# Designing a minibinder against the repressor Rex

One asparagine stands out on the target, the redox-sensing transcriptional repressor Rex. It sits at the start of a helix, where its amide side chain can both donate and accept hydrogen bonds, and our 73-residue starting minibinder lays a loop against it.

The target sequence, which may cover one domain of Rex: MNKEYKGIIVGAGNIGQAIANYSRFSQIGLNIEAIFDANPKLIGMRIRDIEIQDIDVLKDYLEDNKIDIGIICVPRINAQKVSDILVENGVTGIWNFAPVDLLVPEEVTVENVHLSESLLTLIYLLHDKDESK

The starting binder: MKFDTNNDDDIELLFHVAFVRLVEKHGDDVEKAGDSEASRLMKRFINYFLEFHYLRSRGELPPKEAIDFLESL

Predicted complex (target, then binder):
Amino acid sequence: MNKEYKGIIVGAGNIGQAIANYSRFSQIGLNIEAIFDANPKLIGMRIRDIEIQDIDVLKDYLEDNKIDIGIICVPRINAQKVSDILVENGVTGIWNFAPVDLLVPEEVTVENVHLSESLLTLIYLLHDKDESK
Amino acid sequence: MKFDTNNDDDIELLFHVAFVRLVEKHGDDVEKAGDSEASRLMKRFINYFLEFHYLRSRGELPPKEAIDFLESL
Repeated sequence: MNKEYKGIIVGAGNIGQAIANYSRFSQIGLNIEAIFDANPKLIGMRIRDIEIQDIDVLKDYLEDNKIDIGIICVPRINAQKVSDILVENGVTGIWNFAPVDLLVPEEVTVENVHLSESLLTLIYLLHDKDESK
Repeated sequence: MKFDTNNDDDIELLFHVAFVRLVEKHGDDVEKAGDSEASRLMKRFINYFLEFHYLRSRGELPPKEAIDFLESL
């Protein structure tokens, strides 16, 4: 693979910060260039030399910077709105950690991350509870 | 039910179970950034989760340290 992708993280909660700190992205050709959040306690913090920016500047950032991949780590209720902003500003790849199905145009590629959705998980948890009684 | 930690499908199930346990124990604190126990555990969980999928793409298993962490939750 001989192309480098530019990425951003939207949502700087625990998931977003852990993704920003993950060291192997450069080995697979992904550069995380910016992180956005709405919480004033987080704005201005730095993760691996990347400053968390106010999500209110996201659209302006995308107008000034060509971004290939948007990583969505915001709560479910905000995920579609963030997706719309990304798509409207030229982002063609979305890596979605929010527990919601996004509506995107055909030309946009979405990879959804499912942390807990499995029948086997439910059955395991039911067995675990029975054994602890 | 026991996980076969030499089976990457079972390891993936262990990650899902561990996530549900984190959410059950800590509620919304797993999402909120900070210095809480929930925040530290969730960040470790995500780091091991990302590493697992990277290693899996190369036909490798996660280290025992990762498995021990998941089972401790």

That asparagine is Rex's Asn14, and the binder's loop runs through Asp29 to Ala33. Before the loop, binder helix 1 lies along Rex from His114 to Asp128. After it, helix 2 runs past Rex's Asn14, Ile15 and Ala18 toward Tyr22 and Arg24.

Every structure and outcome here comes from comparing computer predictions, and nothing is measured. Each variant is made from, and judged against, the best design so far, which I call the template. Mutations always refer to the binder.

## 1. H16F and A33H

With H16F and A33H, predicted binding suffers badly. In the template, His16 on helix 1 hydrogen-bonds to the backbone of Rex's His114 and Leu115, while the loop's Ala33 nestles against Rex's Gly13 and Leu42. The variant has no reliable placement on the target. Phenylalanine cannot make histidine's side-chain hydrogen bonds, and histidine may be too big for alanine's spot, so either could be responsible.

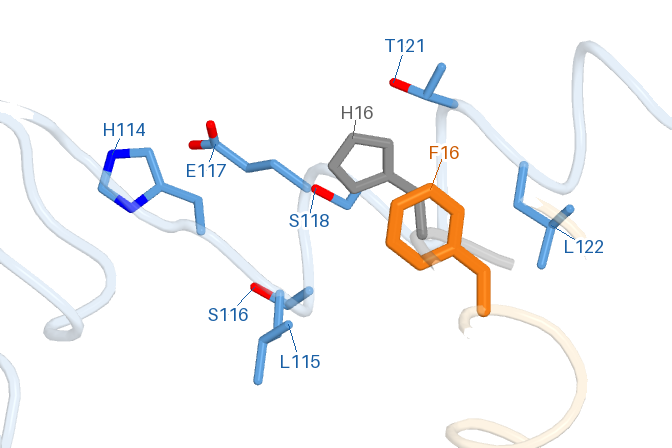
H16F, with the old side chain in gray, the new one in orange and Rex residues, including His114, Leu115 and Thr121, in blue. Dashes in these pictures mark polar contacts in a single prediction; the description keeps to bonds found in a majority of the models.

## 2. F49L

In terms of predicted binding, F49L is neither a gain nor a loss, so the template stays. Phe49 on helix 2 rests on Rex's Val113 and Leu115, whereas leucine only grazes Leu115. The ring's extra reach seems to be dispensable.

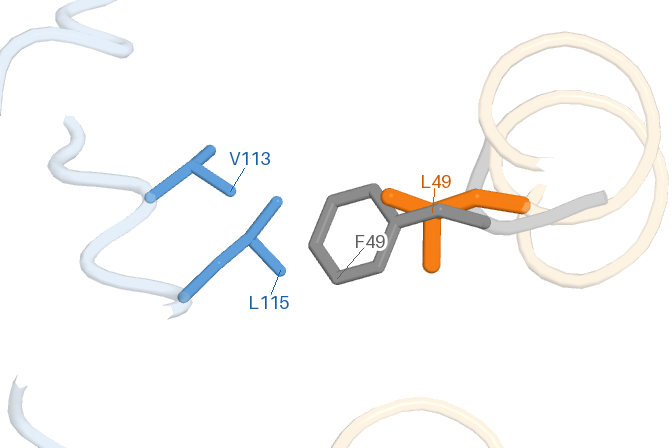
F49L beside Rex's Val113 and Leu115.

## 3. F3K

Here's my read on F3K: probably no real difference in modelled affinity. Phe3, in the N-terminal tail, leans on Rex's Tyr124, while lysine finds no lasting partner. The binder's Met1 also leaves Tyr124, and its Phe45 picks up Rex's Leu115. Either the tail contributes little or the new contact compensates. The template keeps Phe3.

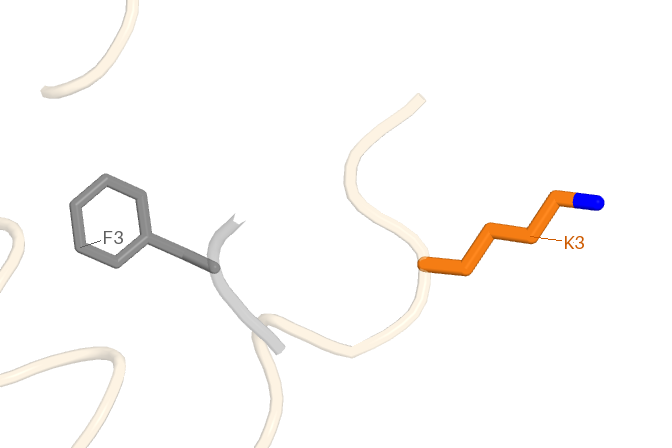
F3K, with the old binder laid onto the new pose and no Rex residue near enough to draw.

## 4. V20A and N47L

With V20A and N47L, predicted binding improves. On helix 1, Val20 sits against Rex's Leu125, and alanine only brushes that residue and Thr121. On helix 2, Asn47 hardly reaches Rex's Tyr22, but leucine settles onto both Ala18 and Tyr22. The binder's Met1 also gains Rex's His127.

Covering a methyl group and an aromatic ring with a nonpolar side chain is a plausible source of the gain, though neither mutation is tested alone. Both go into the new template.

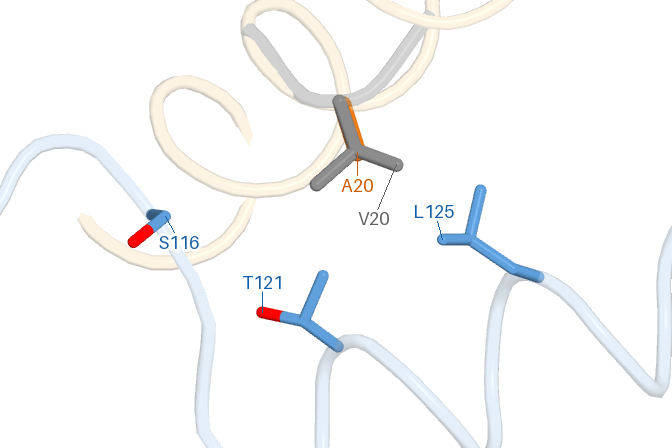
V20A near Rex's Ser116, Thr121 and Leu125.

## 5. M1P

In terms of computed binding, M1P is level with the template. Proline keeps methionine's contacts with Rex's Tyr124 and His127 and adds a hydrogen bond from its backbone to Tyr124. A bond at a potentially mobile chain end may be worth little. Met1 stays.

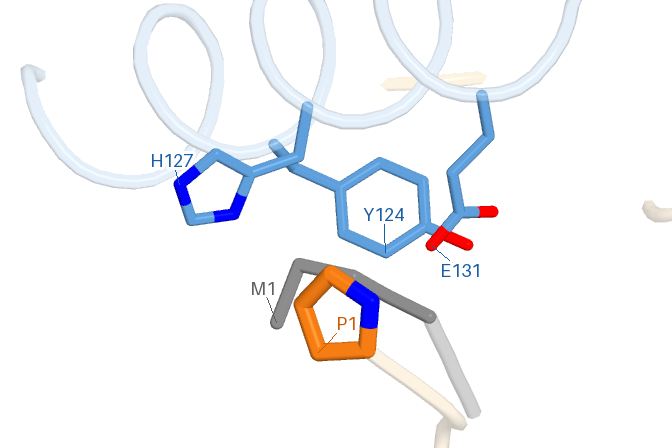
M1P beside Rex's Tyr124, His127 and Glu131.

## 6. V30T

My read on V30T: probably a large loss in predicted affinity. The backbone of the loop's Val30 hydrogen-bonds to Rex's Asn14. Threonine instead lies against Rex's Ile15 and bonds to its backbone. Meanwhile, the binder's Glu31 loses its backbone bond to Asn14, and Met42 comes off Ile15. Threonine is close to valine in size, but it appears to shift how the loop is seated. The template keeps valine.

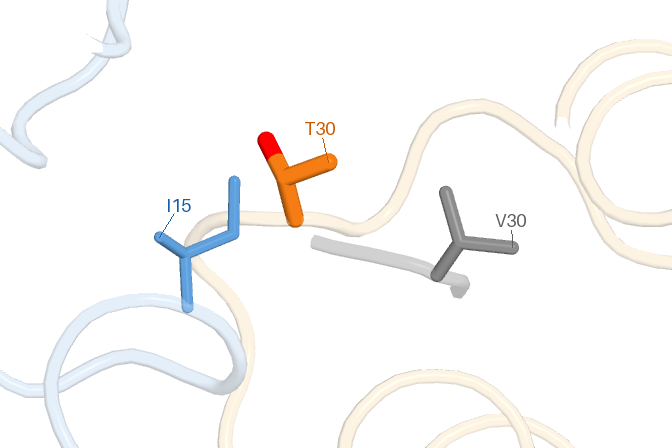
V30T at Rex's Ile15, with the old binder laid onto the new pose.

## 7. S39M

With S39M, modelled binding suffers heavily. Ser39 on helix 2 hydrogen-bonds to Rex's Asn14, and with methionine there the binder finds no convincing pose. The longer side chain has no hydroxyl and probably crowds the space around the asparagine. Serine stays.

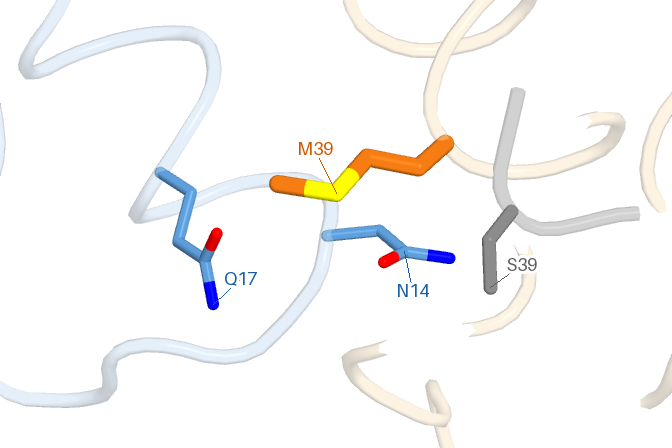
S39M next to Rex's Asn14 and Gln17.

## 8. L13I

For predicted binding, L13I is neither a step forward nor a step back. The template's Leu13, on helix 1, touches Rex's Leu120, Thr121 and Tyr124, while isoleucine retains only Leu120. This patch seems to tolerate a differently branched hydrophobic residue, but the mutation is not carried forward.

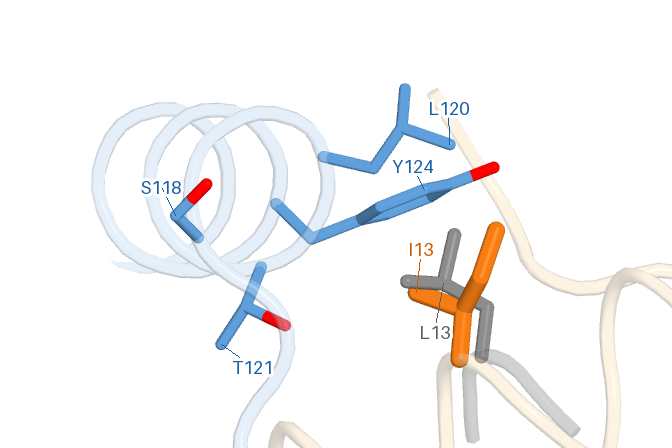
L13I among Rex's Leu120, Thr121 and Tyr124.

## 9. E24Q and E31W

My read on E24Q with E31W: probably no real change in computed affinity. On helix 1, glutamine gives up Glu24's salt bridge to Rex's Lys129 and makes no stable contact in its place. In the loop, tryptophan preserves Glu31's backbone bond to Rex's Asn14 and adds packing against Ile15. A loss and a gain may cancel, or both may be minor. The template is unchanged.

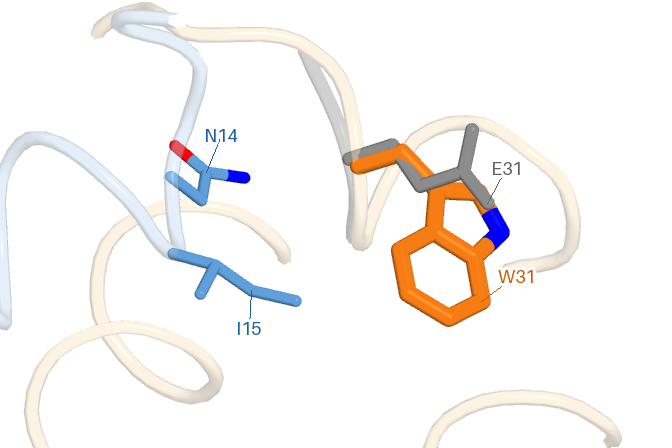
E31W beside Rex's Asn14 and Ile15.

## 10. S39Q

With S39Q, binding is predicted to suffer severely. Glutamine presses against Rex's Asn14 and bonds to it through the backbone, where serine uses its side chain. The binder's Asp29 and Lys32 lose their backbone bonds to Asn14, and Met1 leaves Rex's His127. Even a polar replacement disturbs the loop, which suggests that size matters here. Ser39 remains.

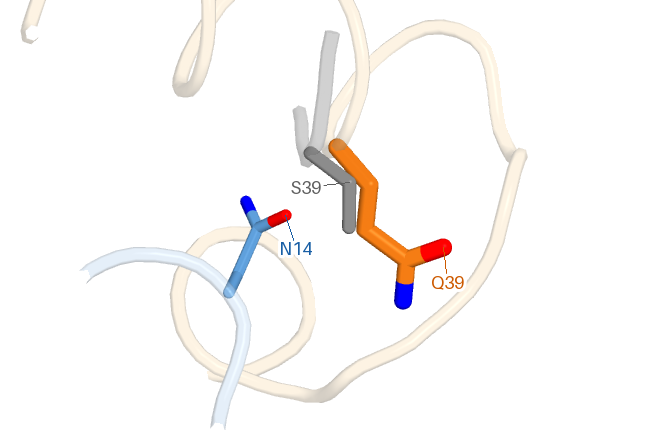
S39Q at Rex's Asn14.

## 11. V30A and K43E

In terms of predicted binding, V30A with K43E is a long step backward, and neither is kept. Ala30 only skims Rex's Asn14, without Val30's backbone bond. On helix 2, Lys43 stretches along Rex's Asn14, Gln17 and Ala18 and hydrogen-bonds to Gln17, while the shorter, oppositely charged glutamate retains only Ala18. Both mutations thin the contacts around Asn14, so the blame cannot be divided.

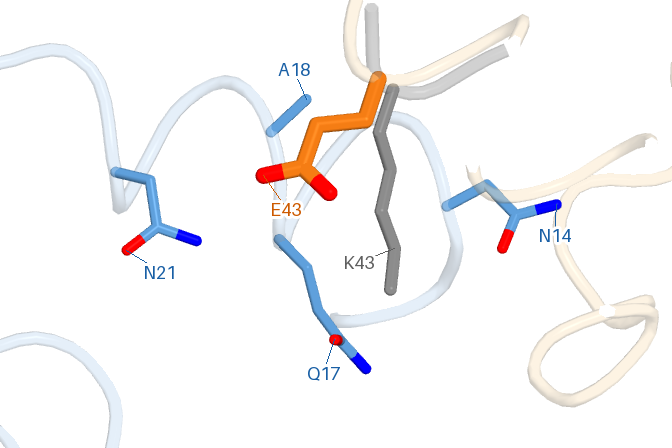
K43E facing Rex's Asn14, Gln17, Ala18 and Asn21.

## 12. I46D

Here's my read on I46D: probably a steep drop in modelled affinity. Ile46 on helix 2 fits among Rex's Ile15, Ala18 and Leu115, and the aspartate variant cannot be placed with confidence. The likely cost is stripping water from a charged group in a nonpolar patch that offers it no partner. The template keeps isoleucine.

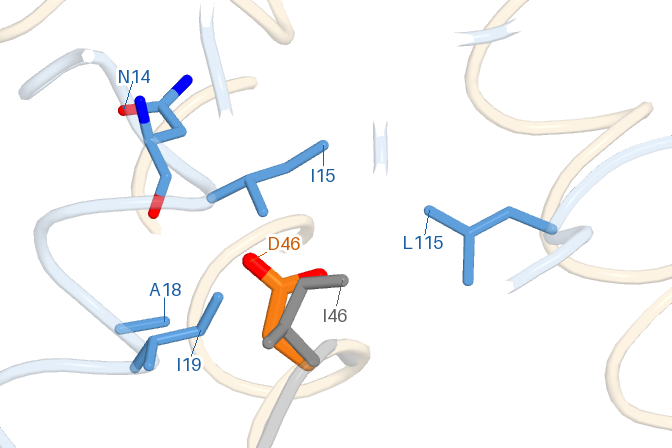
I46D near Rex's Ile15, Ala18 and Leu115, with the variant laid onto the template's pose.

## 13. A33Y and Y54E

With A33Y and Y54E, computed binding suffers greatly. The template's Ala33 lies close against Rex's Gly13 and Leu42, and Tyr54 on helix 2 covers Rex's Arg24 and Ile28. No dependable pose emerges for the variant. Tyrosine may overfill the first site, and glutamate lacks the broad ring that covers the second. As in variant 1, a bulky residue at 33 is a suspect but is not isolated. Both are dropped.

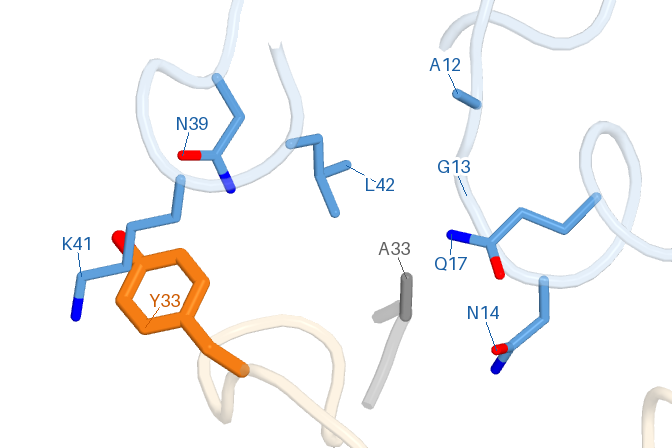
A33Y near Rex's Gly13, Asn14 and Leu42, with the variant laid onto the template's pose.

## 14. S39A and E51Y

In terms of expected binding, S39A with E51Y falls far behind the template. Alanine removes the hydroxyl that bonds to Rex's Asn14. Tyrosine replaces Glu51 of helix 2, which hydrogen-bonds to Rex's Tyr22 and forms a salt bridge with Arg24. The new pose is too uncertain to read, and losing either set of polar contacts could explain the result. Neither mutation is kept.

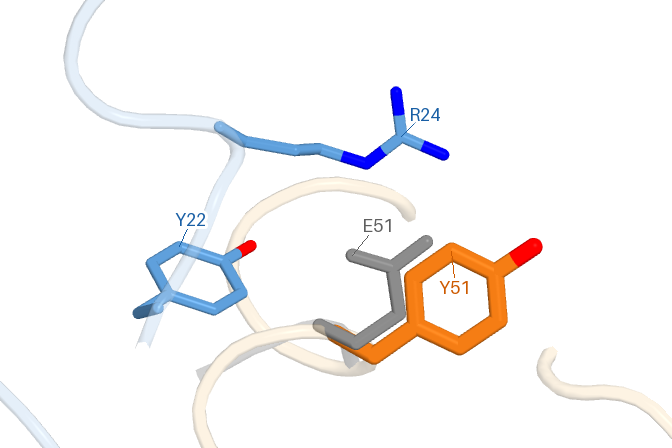
E51Y beside Rex's Tyr22 and Arg24, with the variant laid onto the template's pose.

## 15. F45Y and L50K

My read on F45Y with L50K: probably a major loss in predicted affinity. Both sit on helix 2. Phe45 makes only glancing contact with Rex's Leu115, whereas Leu50 tucks in among Rex's Ile19, Tyr22 and Trp95, its backbone bonding to Tyr22. The variant has no trustworthy pose. A charge in that hydrophobic pocket is the likelier cause, though the added hydroxyl at 45 cannot be cleared. The template stands.

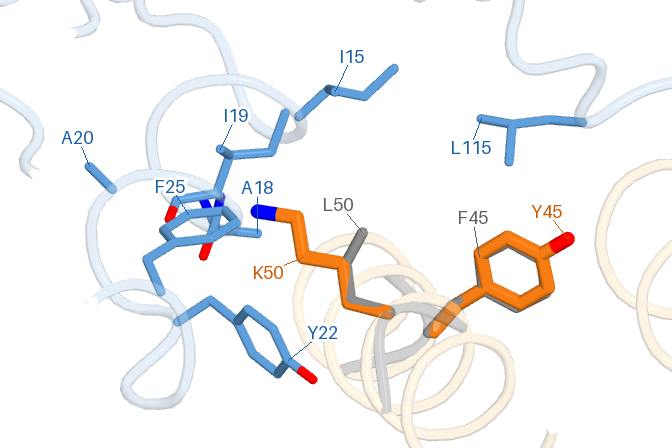
L50K and F45Y near Rex's Ile19, Tyr22 and Leu115, with the variant laid onto the template's pose.

## 16. V30P and I46Y

With V30P and I46Y, modelled binding suffers sharply, and no clear pose remains. Proline restricts the backbone and removes its amide hydrogen just where Val30 bonds to Rex's Asn14. Tyrosine may be too large for Ile46's place among Rex's Ile15, Ala18 and Leu115. Either could be enough, and both are discarded.

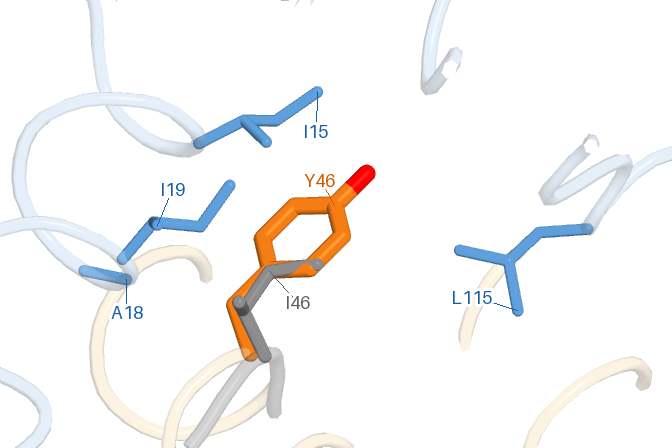
I46Y among Rex's Ile15, Ala18, Ile19 and Leu115.

## 17. E31Y

In terms of predicted binding, E31Y is an improvement over the template. Tyrosine keeps glutamate's backbone-to-backbone bond with Rex's Asn14 and adds contact with Ile15, plausibly covering nonpolar surface without unseating the loop. This variant becomes the template.

Tryptophan makes the same contacts in variant 9 with no net gain. The accompanying E24Q may mask a benefit there, or tyrosine may simply fit better. The contacts do not settle which.

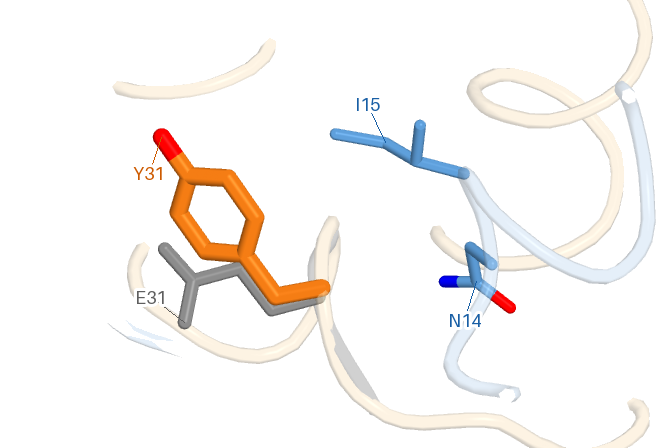
E31Y beside Rex's Asn14 and Ile15.

## 18. M1P and F49Y

Here's my read on M1P with F49Y: probably no real difference in predicted affinity. Proline still rests on Rex's Tyr124 and His127 but lacks the backbone bond that Met1 now makes to Glu131. Tyrosine at 49 meets Rex's Val113 and Leu115 just as phenylalanine does. Both positions again look tolerant, and the template is retained.

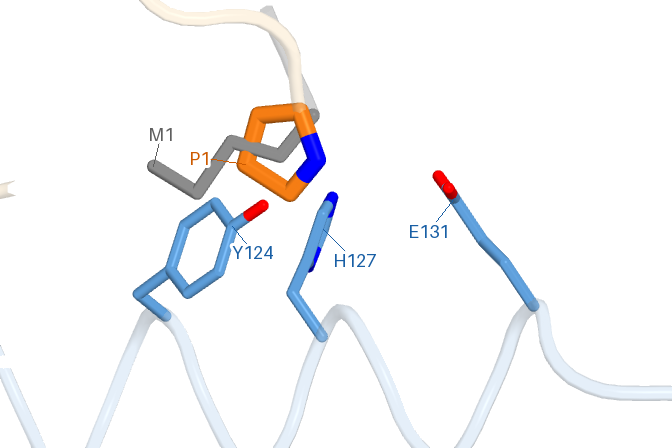
M1P near Rex's Tyr124, His127 and Glu131.

## The final design

The best design is variant 17, which carries V20A, N47L and E31Y. It is predicted to bind better than the starting binder, and its interface is modelled with confidence.

Its sequence: MKFDTNNDDDIELLFHVAFARLVEKHGDDVYKAGDSEASRLMKRFILYFLEFHYLRSRGELPPKEAIDFLESL

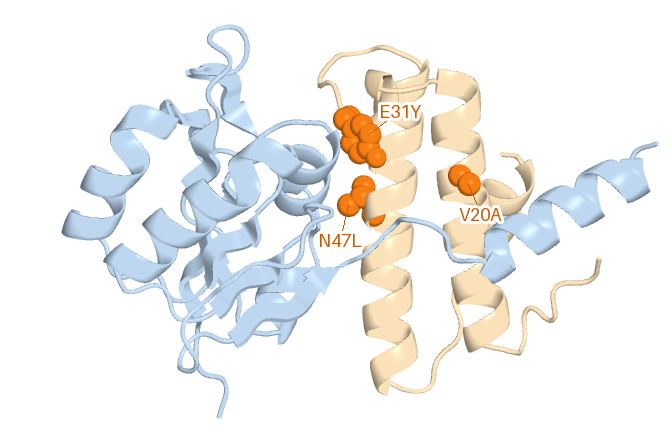
The final complex, with Rex in pale blue, the binder in pale orange and the side chains changed by V20A, E31Y and N47L as orange spheres.

## What Rex wants from a binder

The predictions favor a loop whose backbone, from binder position 29 to 32, hydrogen-bonds to Rex's Asn14. That arrangement works with valine at 30, a small serine at 39 and tyrosine at 31 to cover Rex's Ile15. Alanine at 33 and lysine at 43, which reaches Rex's Gln17, also look worth keeping, though that evidence comes from paired mutations.

Along helix 2, they favor aliphatic side chains: Ile46 against Rex's Ile15 and Ala18, Leu47 over Ala18 and Tyr22, and Leu50 among Ile19, Tyr22 and Trp95. Around these, the binder's Glu51 and Tyr54 engage Rex's Arg24, and His16 on helix 1 bonds to the backbone of Rex's Leu115. Of this group, only position 46 is tested alone. Binder positions 1, 3, 13 and 49 accept the substitutions tried with little predicted effect.

The predictions argue against long side chains at 39, threonine at 30 and a negative charge at 46. Less directly, they warn against bulk at 33 or 46, a charge at 50, and anything else that pulls the loop's backbone away from Rex's Asn14.